# Side-chain substitutions in a minibinder against a putative pre-16S rRNA nuclease

The binder covered a mostly helical surface of a putative pre-16S rRNA nuclease from Pseudomonadota, with a nonpolar center bordered by polar side chains and a short strand. This 64-residue minibinder faced the target with its third and fourth helices.

Target sequence: MRSRNIVNWMGLDYGRRYIGVAIGHSVTQHASSIGTVSARKGVPDWKAIDQLVSEWQPCGFIIGYPTQLDGSEQKITRDVKLFRNHLHDRYQLPCIFVCEQLTTRAARDLSPKHAPKETIDAMSAAIILQQWFDEGMPSPNHDD

Starting binder: SSLESLLSPEERKNYEKMKEKFKKAKNRADVLAIYVELGGGPLEPFFLALFSEWRRRMRRERAQ

All structures and outcomes below reflect a computational prediction of the interface, not laboratory measurement. Each candidate was built on, and compared with, the parent sequence, meaning the best design at that point. Substitutions always refer to the binder.

## 1. Ala29Glu + Glu44Gln + Leu48Phe + Arg62Lys

Ala29 touched target Leu110, Glu44 hydrogen-bonded to target Ser33, and Leu48 lay against target Met123 and Gln130. Arg62 had no steady partner. Relative to the parent sequence, predicted binding deteriorated. No reliable complex emerged, so the cause was unresolved, although charge beside a leucine and added bulk at position 48 were plausible liabilities.

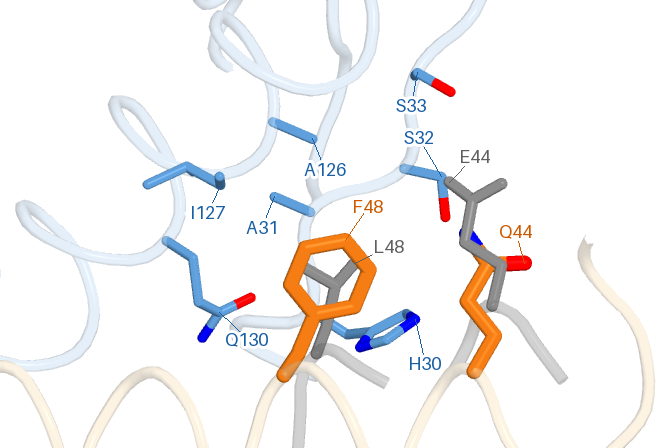
Leu48Phe and Glu44Gln near target Ser33, Ile127 and Gln130, with old side chains gray, new ones orange and target residues blue. The close-ups each come from a single predicted structure, whose polar contacts are dashed; the discussion ignores those that don't recur across predictions.

## 2. Lys13Ala + Ala33Gln

Neither Lys13 nor Ala33 made steady contact with the target. In simulations, this candidate bound about as favorably as the parent sequence, which was retained. Ala13 stayed clear of the interface and Gln33 only grazed target His114, apparently too little to matter.

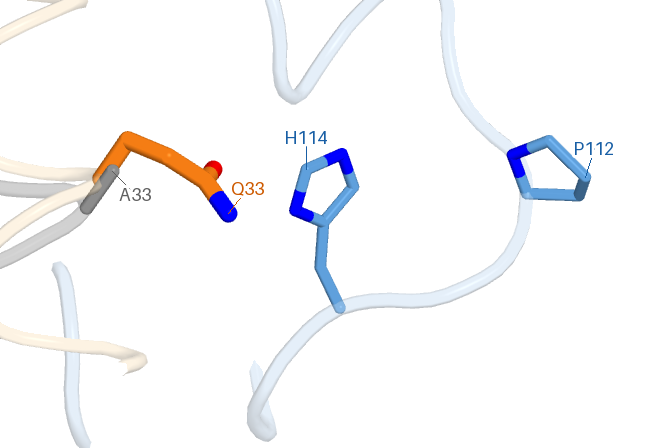
Ala33Gln near target Pro112 and His114.

## 3. Asn27Leu + Arg28Thr + Glu44Lys + Leu48Ser

Arg28 formed a salt bridge with target Glu100 and a hydrogen bond with target Ser124. Glu44 and Leu48 both touched target Met123, while Asn27 was unengaged. The combination was predicted to be unfavorable for binding, and its placement was uncertain. Lysine cannot accept hydrogen bonds as glutamate does, and serine offers little nonpolar surface; either could have contributed.

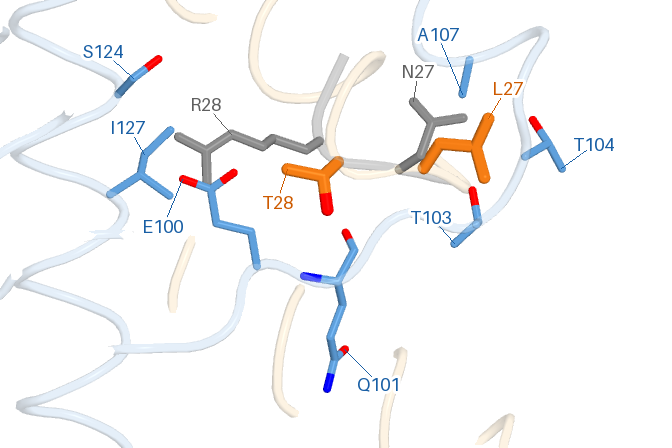
Arg28Thr and Asn27Leu, overlaid on the parent's pose, near target Glu100, Thr103 and Ser124.

## 4. Leu32Gly + Glu44Met + Phe51Tyr + Arg62Gly

Leu32 and Phe51 both rested on target Ile127, Glu44 bonded to the backbone and side chain of target Ser33, and Arg62 lacked a partner. By prediction, this candidate probably bound worse than the parent sequence. It had no dependable binding geometry. Glycine may have left a cavity and loosened the helix, while methionine could not reproduce the carboxylate's hydrogen bonds.

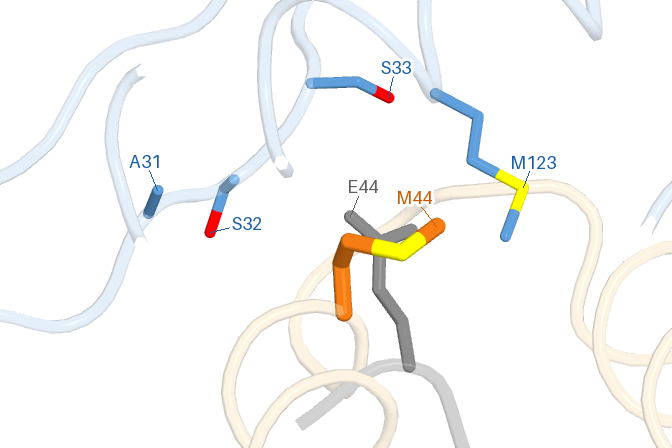
Glu44Met near target Ser32, Ser33 and Met123.

## 5. Asn27Thr + Arg28Val + Val31Leu + Ala33Gln

Arg28 engaged target Glu100 and Ser124, and Val31 brushed target Ile127; Asn27 and Ala33 had no steady contacts. The predicted effect on affinity was strongly beneficial, and the candidate became the parent sequence.

Val28 packed against target Leu102, Gln33 skimmed target Leu110, and binder Leu48 gained contact with target Ile127. Thr27 and Leu31 had no steady partners. Exchanging a long, charged side chain for a compact nonpolar one may have let the helices seat better, but no substitution could be credited individually. The salt bridge was evidently dispensable in this combination.

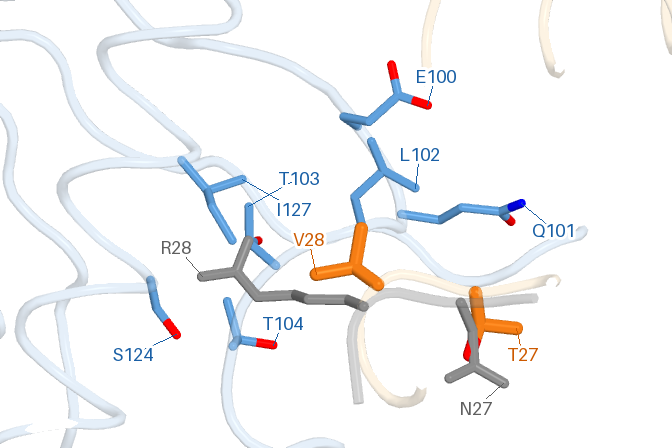
Arg28Val and Asn27Thr near target Glu100, Leu102 and Ser124.

## 6. Asp30Glu + Pro42Gly

Asp30, in the third helix, and Pro42, in the following loop, made no steady target contact. The pair probably improved binding, according to the prediction, and was carried into the parent sequence.

Neither new residue engaged the target, yet binder Val28, Ala29 and Gln33 gained packing against target Ile127, Ala106 and Ser111, respectively. The benefit therefore seemed indirect: glutamate suits helices better than aspartate, and glycine may have relaxed the loop.

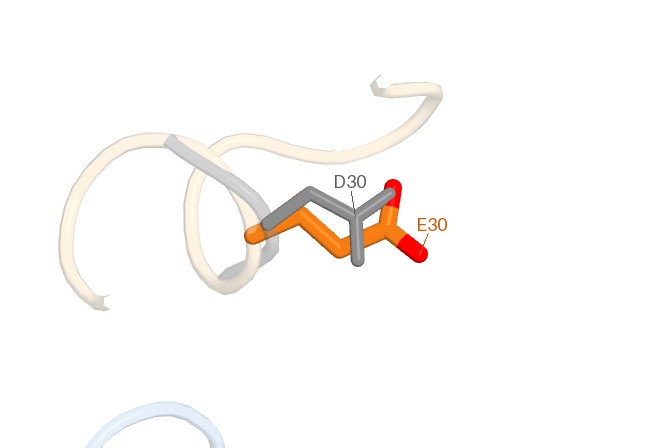
Asp30Glu, with no target residue close enough to be drawn.

## 7. Tyr35Gly + Glu44Asp + Phe47Tyr + Phe51Tyr

Tyr35 covered target Thr119 and Met123, Glu44 held target Ser33, and both phenylalanines lay on target Ile127. Modelled binding deteriorated sharply against the parent sequence, leaving no trustworthy arrangement. Removing one ring while adding hydroxyls to the others plausibly disrupted the nonpolar core.

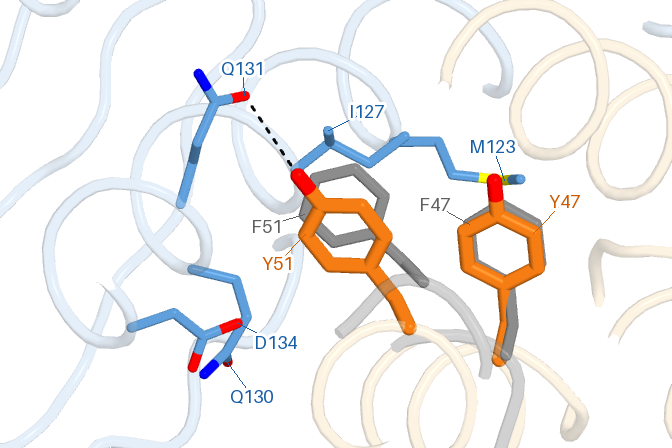
Phe51Tyr and Phe47Tyr near target Met123, Ile127 and Gln130.

## 8. Tyr35Glu + Glu44Asp

Tyr35 and Glu44 both bordered target Met123, with Glu44 also bonded to target Ser33. The simulated candidate bound far less favorably than the parent sequence and could not be placed with confidence. Glutamate put charge where a ring had packed, and the shorter aspartate may have fallen short of the strand.

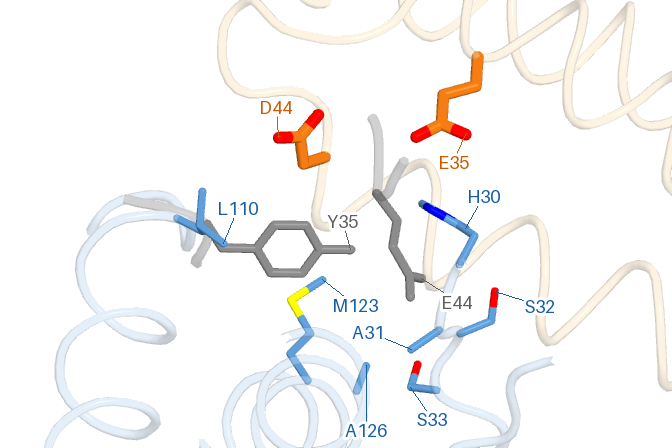
Glu44Asp and Tyr35Glu near target Ser33, Leu110 and Met123.

## 9. Lys13Ala + Glu20Ala + Gln33Glu + Phe51Tyr

Gln33 hydrogen-bonded to target Ser111, and Phe51 spanned target Ile127, Gln130 and Gln131. Lys13 and Glu20 lay outside the interface. The set was computed to be unfavorable for binding. Glu33 lost the hydrogen bond and lay against target Leu110, a poor neighbor for a charge, while Tyr51 kept only target Ile127. Either change could have accounted for the decline.

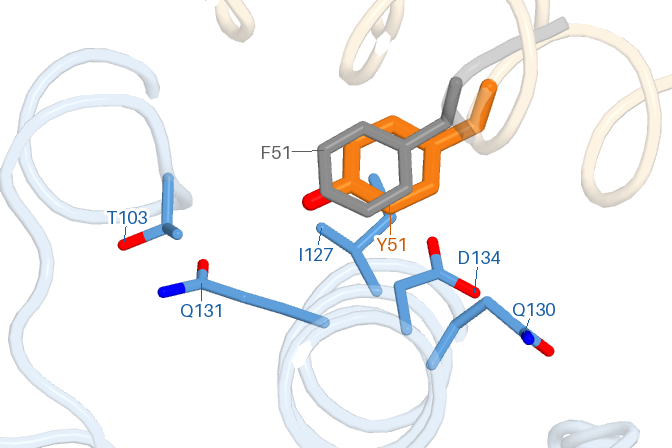
Phe51Tyr near target Ile127, Gln130 and Gln131.

## 10. Leu32Met + Phe51Leu

Leu32 sat among target Ala107, Met123 and Ile127, and Phe51 reached from target Ile127 to Gln130 and Gln131. Relative to the parent sequence, the modelled candidate probably bound much worse.

Met32 kept the same partners, but Leu51 lost the glutamines, and binder Ala29 and Gln33 lost their packing. A new salt bridge between binder Arg55 and target Asp134 did not compensate. Leucine may have been too small to replace the ring, though methionine could also have shifted the third helix.

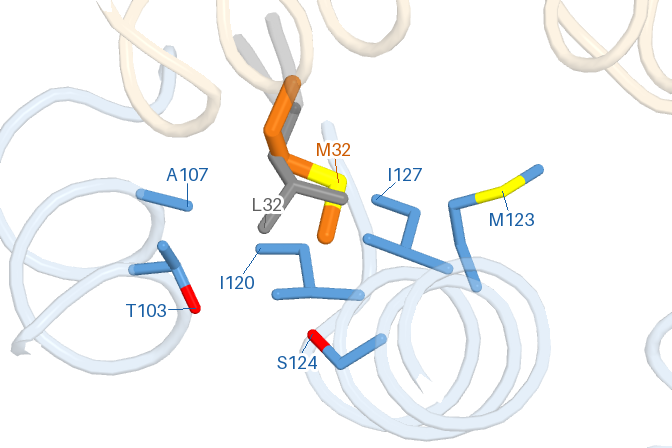
Leu32Met near target Ala107, Met123 and Ile127.

## 11. Val28Ala + Ala29Leu

Val28 touched target Thr103 and Ile127, and Ala29 faced target Ala106 and Ala107. The expected effect on affinity was strongly detrimental. Ala28 scarcely reached target Thr103, while Leu29 contacted target Ala107 and Leu110. Binder Gln33 lost its packing on target Ser111, and Phe51 left the target glutamines. Moving bulk from position 28 to 29 may have tilted the binder.

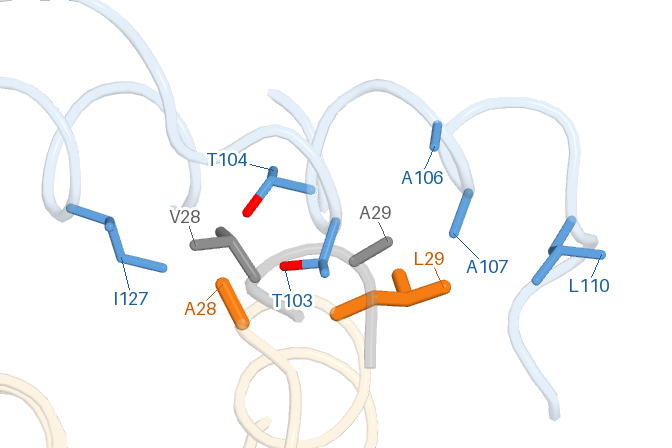
Ala29Leu and Val28Ala near target Thr103, Ala107 and Leu110.

## 12. Ala29Leu + Leu32Phe + Glu44Leu + Leu48Phe

Ala29 and Leu32 met target Ala107, Glu44 bonded to target Ser33, and Leu48 covered target Met123, Ala126 and Ile127. These substitutions were predicted to impair binding severely, and no convincing complex formed. Larger side chains may have crowded the interface, and Leu44 had no polar group to offer the strand.

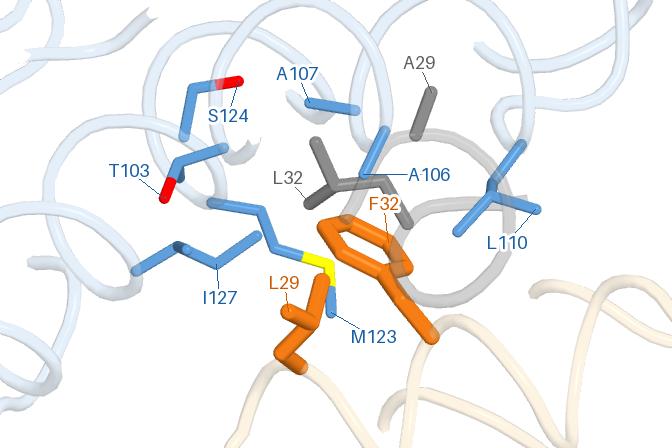
Leu32Phe and Ala29Leu near target Ala106, Ala107 and Met123.

## 13. Val36Phe + Leu48Phe + Ser52Tyr + Arg55Glu

Val36 touched target Ile120 and Leu48 the central patch; Ser52 hydrogen-bonded to target Asp134, and Arg55 paired with target Glu135. Computed binding deteriorated greatly relative to the parent sequence.

Both phenylalanines spread over more of the target, but Tyr52 lost the hydrogen bond and Glu55 placed negative charge beside target Asp134. Binder Gln33 and Tyr35 also lost packing. Repulsion at this acidic edge, perhaps with crowding, seemed to outweigh the added contact.

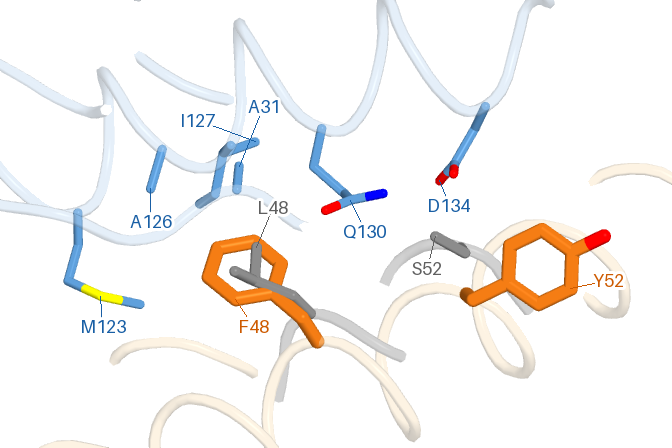
Leu48Phe and Ser52Tyr near target Ala126, Gln130 and Asp134.

## 14. Val28Leu + Leu31Val

Val28 lay against target Thr103 and Ile127, whereas Leu31 had no steady partner. In simulations, the candidate bound far less favorably than the parent sequence.

Leu28 moved to target Leu102, Thr104 and Ala107, and Val31 remained unengaged. Binder Ala29 exchanged the target alanines for Leu110, and binder Leu32 lost target Met123. Despite new peripheral contacts, the longer side chain may have displaced the helix, although a contribution from Leu31Val could not be excluded.

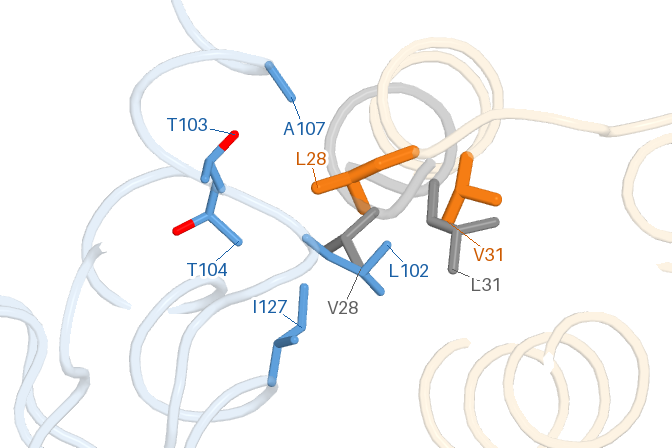
Val28Leu and Leu31Val near target Leu102, Thr104 and Ala107.

## 15. Leu32Met + Phe47Leu + Leu48Val + Arg55Leu

Leu32, Phe47 and Leu48 surrounded target Met123 and Ile127, and Arg55 formed a salt bridge with target Glu135. The combination was predicted to be highly unfavorable for binding, with no well-defined placement. Smaller core residues and the missing positive charge were both plausible causes.

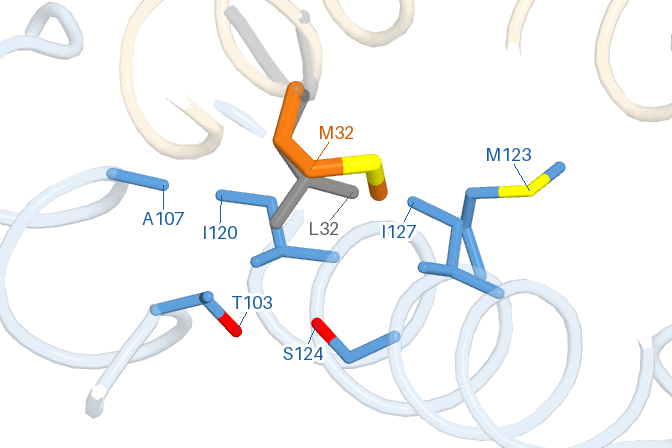
Leu32Met, overlaid on the parent's pose, near target Ala107, Met123 and Ile127.

## 16. Lys21Glu + Gln33Ile + Gly42Ala + Phe51Arg

Gln33 bonded to target Ser111 and Phe51 lay across target Ile127, Gln130 and Gln131; Lys21 and Gly42 had no steady contacts. The prediction was that this candidate probably bound much worse than the parent sequence. Its geometry was unreliable, but isoleucine could not keep the side-chain hydrogen bond, and arginine would have brought charge onto a nonpolar surface.

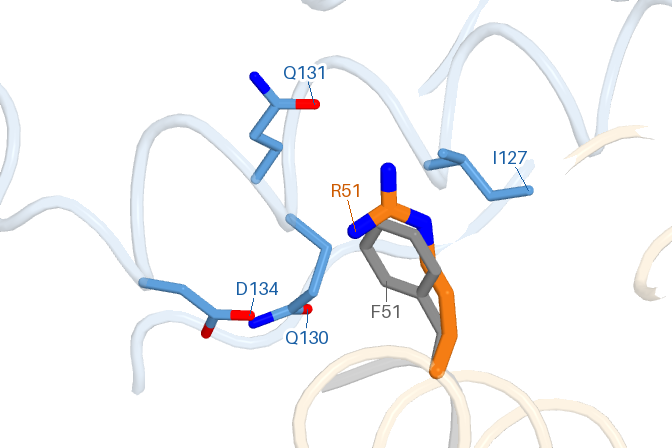
Phe51Arg, overlaid on the parent's pose, near target Ile127, Gln130 and Asp134.

## Final design and preferences of the target

Candidate 6 was the best overall, with a confidently modelled interface and far better predicted binding than the start. It carried Asn27Thr + Arg28Val + Asp30Glu + Val31Leu + Ala33Gln + Pro42Gly.

Final binder: SSLESLLSPEERKNYEKMKEKFKKAKTVAELLQIYVELGGGGLEPFFLALFSEWRRRMRRERAQ

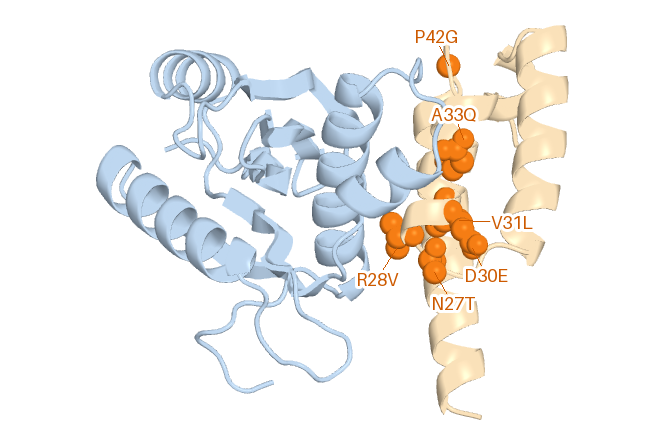
The final complex, with the target pale blue, the binder pale orange and side chains that differ from the start as orange spheres.

Because substitutions were always combined, preferences at single positions remained inferences. The predictions favored a closely fitted nonpolar core, with binder Leu32, Tyr35, Phe47, Leu48 and Phe51 around target Met123 and Ile127, and binder Val36 on target Ile120. Near target Thr103, Ala106 and Ala107, they favored compact side chains: valine at binder position 28 and alanine at 29.

At the rim, they favored hydrogen-bonding or charged partners: binder Gln33 for target Ser111, Glu44 for target Ser33, Ser52 for target Asp134, and Arg55 for target Glu135. Every candidate that replaced Glu44 lost a reliable binding geometry. The predictions argued against enlarging or shrinking the fitted side chains, introducing polar groups into the core, and placing negative charge opposite the target's acidic edge.